# Single-residue changes in a minibinder against a Pseudomonas TauD/TfdA-like protein

Target, a TauD/TfdA-like domain-containing protein from Pseudomonas (possibly one domain of it): MILTKLDYSMLKPEAVVAQFKEDFSFSSDIVVLDLPKADEQRPTPKHWKDDCHSNYDDLFLQLSRHVGDVFGYSDLQNGKLIQEIFPIFKDRNKQLGSGSVHLELHTEDPALAYRADVLGFLCVRNDDKIPNLLSCPDFSTIDATLKHRLTENRYTILSDRPSTIEYKPKALETAVLQESPAEGYSFIYDPVYVDYSKMSHCEELVFKDFITLVESATFNLSMNEAQVLFINNYKCAHGRPEFTPRYDGTDRWLKRVQISKDISKHLDREYSLDIIADI

Starting design, a helical minibinder of 72 residues: SKIEALRAAAGNFDDNLFKVGWKMSKEAPTKEEKIEILEIMLQATADSDFSPAKKENYSHFLRGLIARVRAQ

Modelled complex:
């Protein structure tokens, strides 16, 4: 795992993007940035449909645009490019960013033939120090038999999106571990949304070892106000522990973007999805 | 002009030119220029050697962008 930390907290806001352009590299699995703190933010909203502007949004979007092509989905928060991540009472019992139950480790959109290359998160507020759960296993060092079976076995990954009915969700039949000369090892991980009924006994034992491997590499990263986190969505799984929201404007509030190295790959492979591109 | 260069190259439209035109549209300084670039790409997609499915996907994407730029 390659984690890069970049401290821009003492820079003027107008200098941050230029410095980031010099410092950023795609060689990192996780990049953590400290931004200069902005003026006081509004209370944490009650719903993502409310006015959710933060004084970090423009800078966060500019940084994200340097990483790659920012995009959204028409069925995710009405096509917003920057999604809101905070507890919503109606969702409290759901494994969602707006929920408060334990959110199991997963790679984002694992049932898509091509998913976001990088996830970006910005912390507006996190006074309770609620961590992100992260796991970026080093697959080059694992048992050779396990590695071989993970690259050969084919598993059925089910769509985890709430609106999958509208676009007739497709299962992805895939190996959960892949190797390429250009990218090294990448993985697909979402045990909550795997079709266990299609596994042979041997495939199930291998999958359980895969779960143990990914979960054993879990670490916590608590974001503070004005921090940005970029995560390689092909090398890292993410989640969040259970917590108790207050629903009083003081709750943890993150912003999220999806970033692609090449947006045209999403269009070519996913014509049934409504991709919302940055304009 | 860059727009004239794109128009001249659009007769041989491929994934690389799609990426170039897409970047040009994001960097264009006015709404009118953004729309002009996107409309060149939309016509070039229709006239291209792309498969029917790829033409549909790219055209859907480009029409959505044009609509959003007009609504700004």
């Amino acid at each position: 795992m390659i984690l890069t930390k970049l401290d821009y907290s003492m820079l003027k806001p107008e200098a941050v993007v230029a410095q980031f352009k010099e410092d950023f590299s795609f060689s990192s699995d996780i990049v953590v940035l400290d931004l200069p703190k902005a003026d006081e933010q509004r209370p944490t909203p009650k719903h993502w449909k409310d006015d959710c502007h933060s004084n970090y949004d423009d800078l966060f979007l500019q940084l994200s645009r340097h990483v790659g092509d920012v995009f959204g989905y028409s069925d995710l928060q009405n096509g917003k490019l920057i999604q809101e991540i905070f507890p919503i009472f109606k969702d409290r019992n759901k494994q969602l960013g707006s929920g408060s139950v334990h959110l199991e480790l997963h790679t984002e959109d694992p049932a898509l033939a091509y998913r976001a290359d990088v996830l970006g998160f910005l912390c507006v507020r996190n006074d309770d120090k609620i961590p992100n759960l992260l796991s970026c296993p080093d697959f080059s060092t694992i048992d050779a038999t396990l590695k071989h079976r993970l690259t050969e076995n084919r598993y059925t990954i089910l769509s985890d999106r709430p609106s999958t009915i509208e676009y007739k969700p497709k299962a992805l039949e895939t190996a959960v571990l892949q190797e390429s000369p250009a990218e090294g090892y990448s993985f697909i991980y979402d045990p909550v949304y795997v079709d266990y009924s299609k596994m042979s006994h041997c495939e199930e034992l291998v999958f359980k070892d895969f779960i143990t491997l990914v979960e054993s590499a879990t670490f916590n990263l608590s974001m503070n106000e004005a921090q940005v986190l970029f995560i390689n969505n092909y090398k890292c799984a993410h989640g969040r522990p259970e917590f108790t929201p207050r629903y009083d404007g003081t709750d943890r509030w993150l912003k999220r973007v999806q970033i692609s190295k090449d947006i045209s790959k999403h269009l070519d492979r996913e014509y049934s999805l409504d991709i919302i591109a940055d304009i | 002009s860059k727009i004239e260069a794109l128009r001249a190259a659009a007769g041989n439209f491929d994934d690389n030119l799609f990426k170039v035109g897409w970047k040009m549209s994001k960097e264009a300084p006015t709404k009118e220029e953004k729309i002009e670039i996107l409309e060149i790409m939309l016509q070039a997609t229709a006239d291209s050697d792309f498969s029917p499915a790829k033409k549909e996907n790219y055209s859907h994407f480009l029409r959505g962008l044009i609509a959003r730029v007009r609504a700004q």

The site lies mainly near the C-terminus of the target sequence. Its hydrophobic side chains include I263 and L267 in a helix, I275, I276 and A277 in a strand, and the terminal I279. Loops contribute the acidic D262, D268, E270, D274 and D278, along with R269, Y167 and Y271, and another strand supplies D69.

All structures are computed, and each effect reported here rests on a model's assessment of the interface, not on measurement. Every mutant carries one change to the baseline, the best binder so far. The first baseline is the starting design, which cannot be placed on the target with confidence.

## Side chains along the binder's helices

The binder with W to A at position 22 is a weaker predicted hit than the baseline. The change strips a large aromatic side chain from helix 2. Neither version has a reliable pose, so the loss cannot be traced to a particular contact.

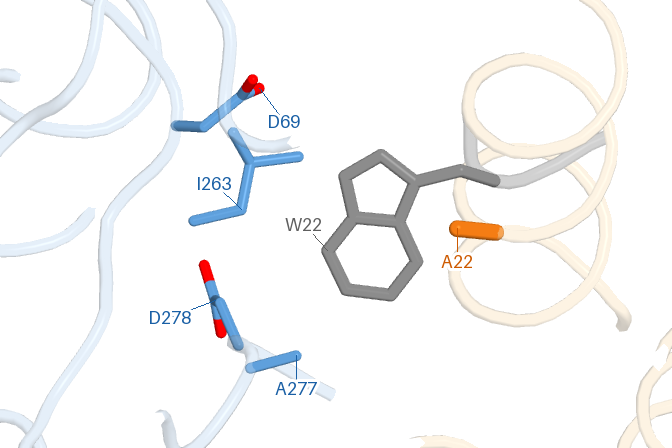
W to A at binder position 22, with the old side chain in gray, the new one in orange, and target D69, I263, A277 and D278 in blue. In every panel, a dashed line is a polar contact in that particular model; the text follows the consensus of the predictions, so the two can differ.

Versus the baseline, the mutant with F to I at position 61 is probably the weaker binder. This helix 4 position stays hydrophobic but trades a flat ring for a smaller, branched side chain. Hydrophobicity alone may not be enough here, although the binder's placement remains uncertain.

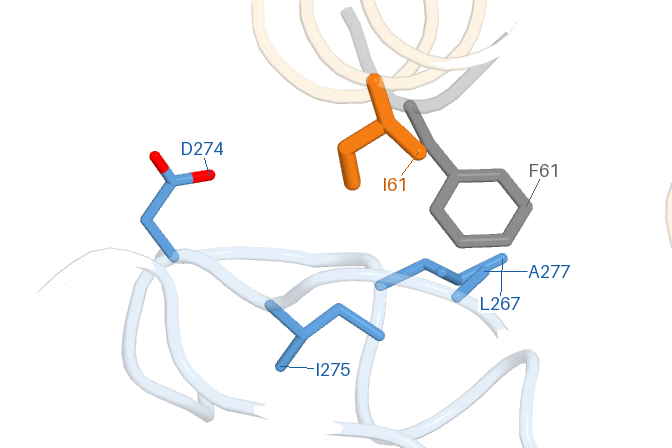
F to I at binder position 61, with target L267, D274, I275 and A277.

With F to D at position 61, predicted affinity falls relative to the baseline. Aspartate is short, charged and a poor helix former. Any of these properties could matter, and there is no dependable pose to distinguish among them.

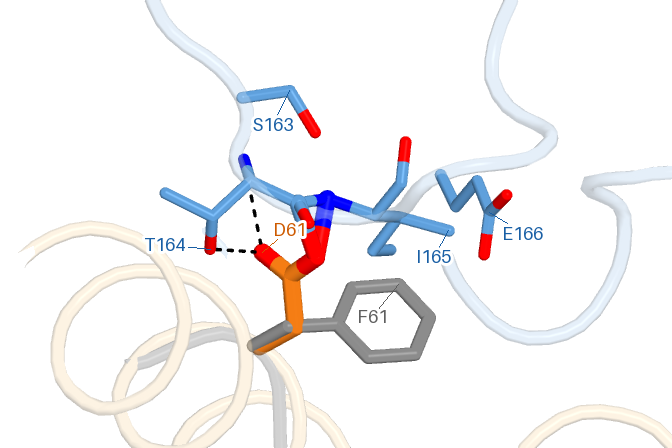
F to D at binder position 61, with the old binder laid onto the new pose and target S163, T164, I165 and E166 drawn.

F to Y at position 18 amounts to a predicted setback. The change adds only a hydroxyl to a ring on helix 2. With the docking unresolved, contacts offer no explanation.

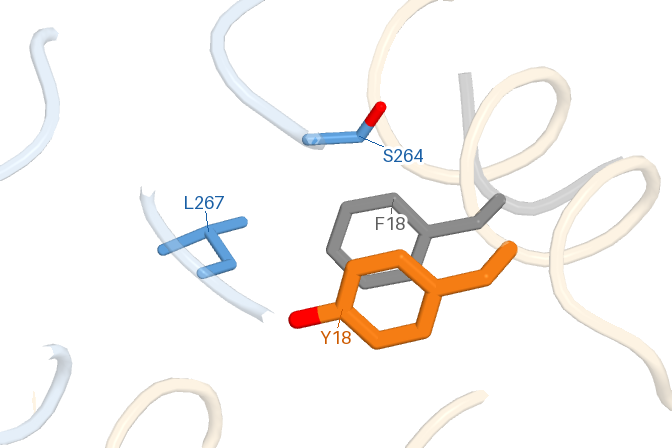
F to Y at binder position 18, with target S264 and L267.

The binder with R to W at position 68 is modelled as a weaker hit than the baseline. A flexible, positive side chain on helix 4 gives way to a bulky, neutral one, and the binder still has no well-defined place on the target.

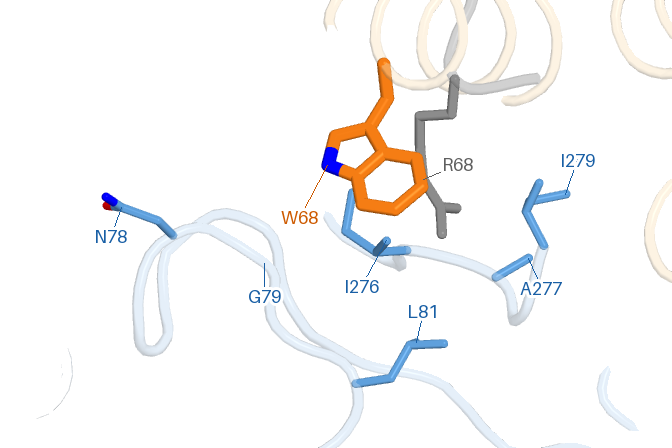
R to W at binder position 68, with target N78, G79, L81, I276, A277 and I279.

Compared with the baseline, the mutant with I to V at position 3 is predicted to bind about equally well. The valine, on helix 1, makes no lasting contact with the target, which fits a conservative change outside the interface. It is not carried forward.

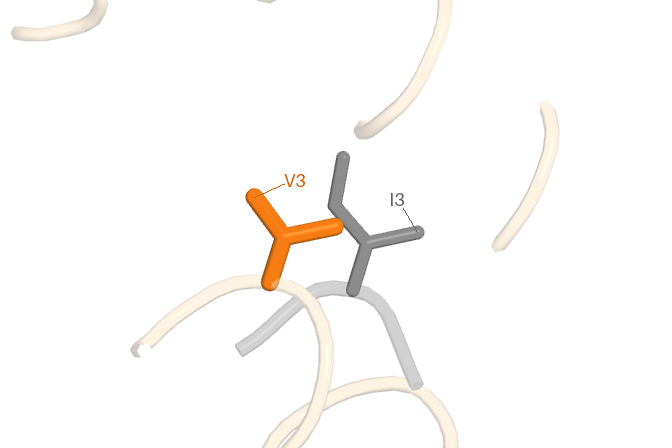
I to V at binder position 3, with no target residue near enough to be drawn.

For K to N at position 54, computed affinity falls. Helix 4 loses a positive charge, which might matter against an acidic site, but neither pose is firm enough to show this. The starting design remains the baseline.

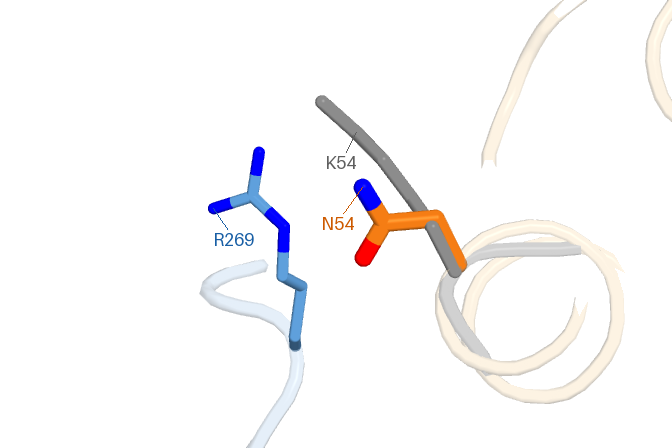
K to N at binder position 54, with the old binder laid onto the new pose and target R269 drawn.

## The binder's C-terminus and the start of helix 4

Q to M at position 72 is a predicted improvement. The methionine, the binder's last residue, rests against target I279, whereas the glutamine version has no settled pose. A hydrophobic contact between the chain ends plausibly helps to position the binder. This mutant becomes the baseline.

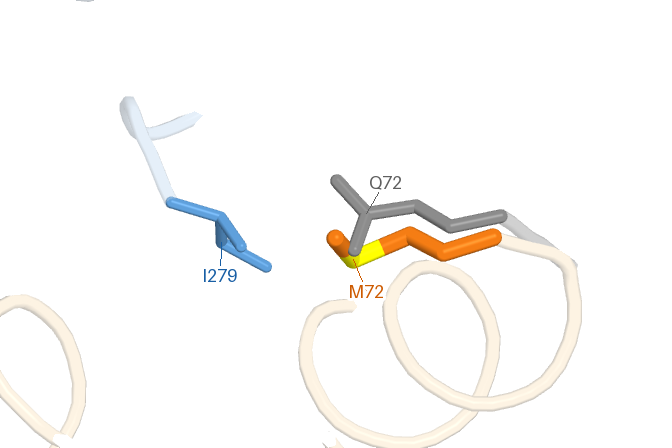
Q to M at binder position 72, with target I279.

The binder with A to R at position 53 is a far stronger predicted hit than the baseline. The alanine has no consistent partner, while the arginine reaches from helix 4 to lie against target E270. A long, positive side chain probably suits this acidic loop.

The rest of the interface shifts as well. Binder F18 now meets target S264, and binder W22 gains a hydrogen bond to target D69 and packing against target I279. Binder K26 and R68 no longer press on that isoleucine, and binder H60 leaves target L273. The new baseline carries both R53 and M72.

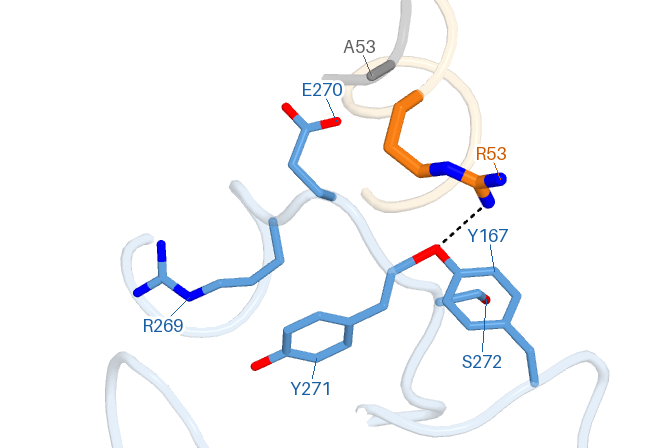
A to R at binder position 53, with target Y167, R269, E270, Y271 and S272.

## Polar contacts at target D69 and the D268 loop

Versus this baseline, the mutant with K to N at position 26 is expected to be the weaker binder. The helix 2 lysine forms a salt bridge with target D69, but the shorter, neutral asparagine only grazes target D278 and I279. Binder W22 also loses its hydrogen bond to target D69 and its contact with I279, and binder R53 comes off target E270. The salt bridge may therefore help hold helix 2 in place.

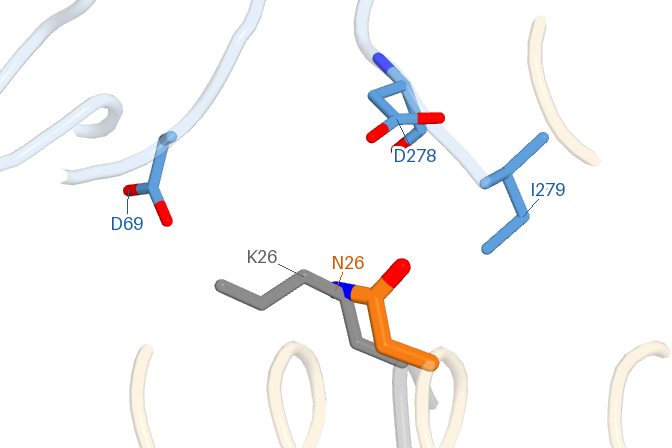
K to N at binder position 26, with target D69, D278 and I279.

With N to E at position 57, predicted affinity stays about level. The helix 4 asparagine hydrogen-bonds to the target backbone at L267, R269 and Y271. Glutamate keeps the backbone bond to target R269 and adds a salt bridge with it, but sits close to the like charge of target D268.

Elsewhere, binder R53 gains a salt bridge to target D268, binder H60 a hydrogen bond to target R269, and binder K26 contact with target I279. Binder F18 leaves target S264, and binder W22 loses its hydrogen bond to target D69 and its packing on I279. Gains and losses appear to cancel, and the baseline keeps N57.

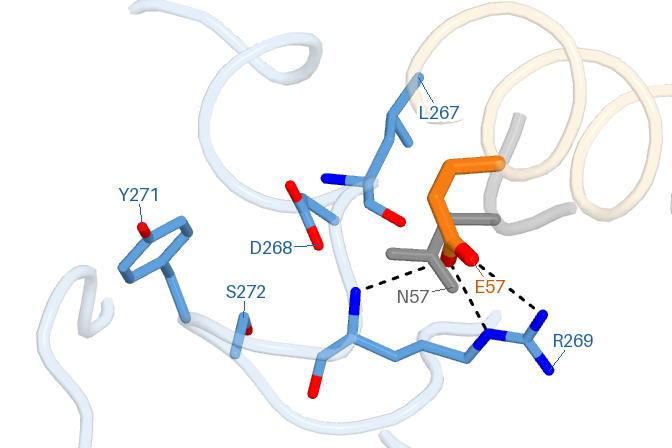
N to E at binder position 57, with target L267, D268, R269, Y271 and S272.

## The target's hydrophobic surface and its acidic rim

L to A at position 38 is a computed setback. The leucine extends from helix 3 to target I279, a contact that alanine does not maintain. Binder W22 gives up its contact with target I279 and its hydrogen bond to D69, engaging target D278 instead. Binder R68 picks up target A277, and binder F18 loses target S264. The leucine's bulk probably helps seat the target's terminal residue.

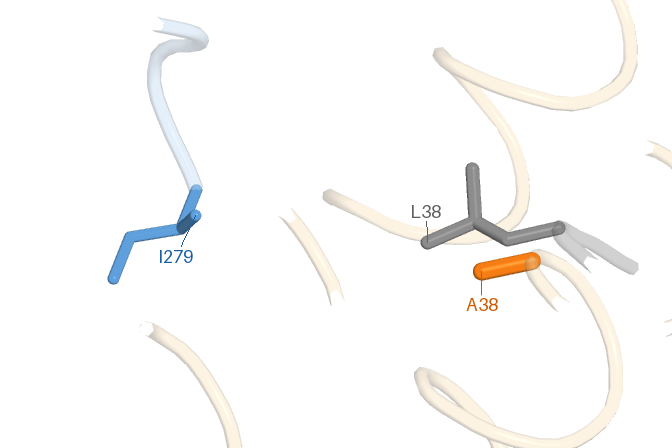
L to A at binder position 38, with target I279.

The binder with F to Y at position 61 is a far weaker predicted hit than the baseline. Phenylalanine sits on a patch formed by target I263, L267, I275 and A277, and with tyrosine the binder can no longer be placed reliably. The likely cause is that this nonpolar patch offers the added hydroxyl neither room nor a good hydrogen-bonding partner.

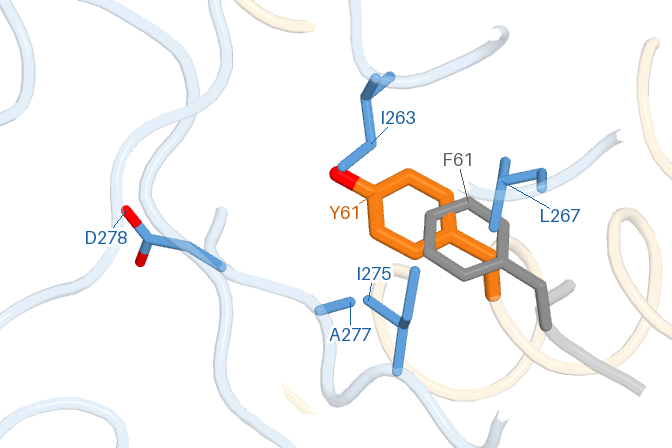
F to Y at binder position 61, with target I263, L267, I275, A277 and D278.

Against the baseline, the mutant with R to Q at position 53 is predicted to be much the weaker binder. Arginine lies against target E270, whereas glutamine, like alanine before it, finds no stable partner.

Much of the earlier shift reverses. Binder H60 returns to target L273 and binder R68 to target I279, while binder F18 leaves target S264. Binder W22 leaves target I279 and moves its hydrogen bond from target D69 to the backbone of D278. Polarity alone seems insufficient at position 53, which points to arginine's charge, its reach or both.

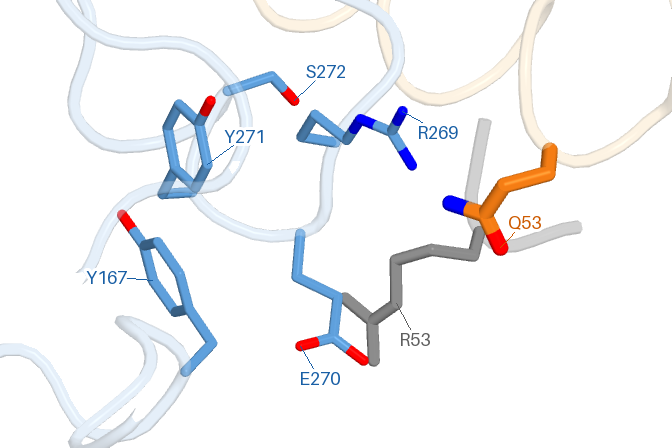
R to Q at binder position 53, with target Y167, R269, E270, Y271 and S272.

For F to W at position 61, modelled affinity falls. Tryptophan covers the same target residues as phenylalanine: I263, L267, I275 and A277. Binder R53 gains salt bridges to target D268 and E270, and binder M72 settles against target I279. However, binder K54 loses its salt bridge to target D268, binder N57 its bond to the backbone of target Y271, and binder R68 its contact with target I276. The larger ring may fit only by displacing helix 4.

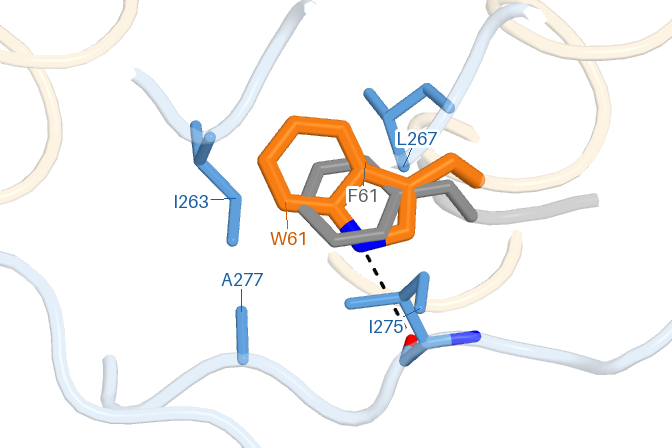
F to W at binder position 61, with target I263, L267, I275 and A277.

K to I at position 54 comes out as a predicted setback. The lysine lies against target D268 and forms a salt bridge with it, while isoleucine holds no regular contact. Binder W22 also disengages from target D69 and I279, and binder R68 and M72 move onto the latter. Both isoleucine and asparagine rank below lysine here, consistent with a benefit from positive charge near the acidic loop.

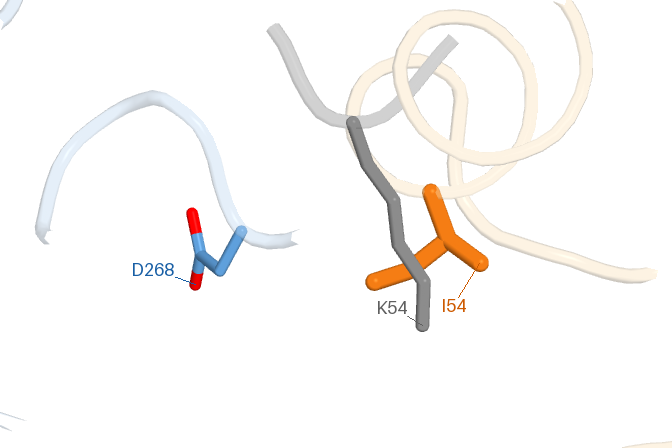
K to I at binder position 54, with target D268.

The binder with M to Q at position 72 is a stronger predicted hit than the baseline. Either residue only brushes target I279, so local contacts do not explain the gain. At the other end of helix 4, binder R53 exchanges its packing on target E270 for salt bridges with D268 and E270. Binder K54 releases target D268, and binder H60 comes against target R269. Methionine's earlier advantage may apply only when binder R53 is absent. The return to glutamine is kept.

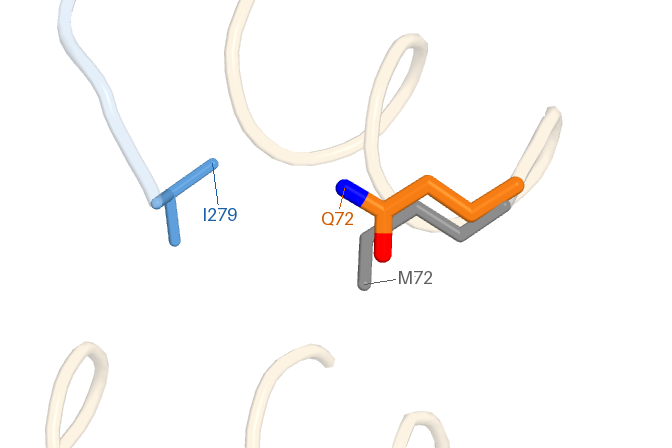
M to Q at binder position 72, with target I279.

## The whole interface

The best design overall differs from the start only by A to R at position 53: SKIEALRAAAGNFDDNLFKVGWKMSKEAPTKEEKIEILEIMLQATADSDFSPRKKENYSHFLRGLIARVRAQ

It ranks far above the starting design, and its interface is predicted with confidence.

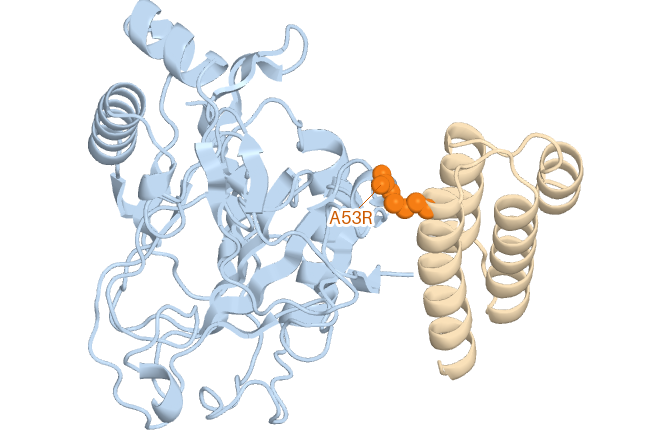
The final complex, with the target in pale blue, the binder in pale orange, and the changed side chain, binder R53, as orange spheres.

The predictions favor a hydrophobic center edged with charged side chains. Binder position 61 is best served by phenylalanine, which in the final design rests on target L267, I275 and A277. Target I279 is surrounded by binder W22, L38, L65 and V69, and large nonpolar side chains are preferred over alanine at positions 22 and 38. Binder F18 covers target S264 and L267, and binder R68 lies along target I276 while bonding to the backbone of A277. The preferences at positions 18, 22 and 68 come from uncertain poses, so their structural basis is tentative.

At the rim, the predictions most strongly favor arginine at binder position 53, facing target D268 and E270. They also favor lysine at position 26, paired with target D69, and at position 54, although that residue's salt bridge is absent from the final pose. Position 57 accepts asparagine or glutamate, either of which hydrogen-bonds to the target loop. Binder K19, E56 and H60 make further polar contacts with target D262, R269 and D274, respectively, but no mutant tests them.

The predictions argue against adding a hydroxyl to binder F61 or F18, giving position 61 a smaller, larger or charged side chain, trimming the residues around target I279 to alanine, and replacing the positive side chains at binder positions 26, 53, 54 or 68 with neutral ones.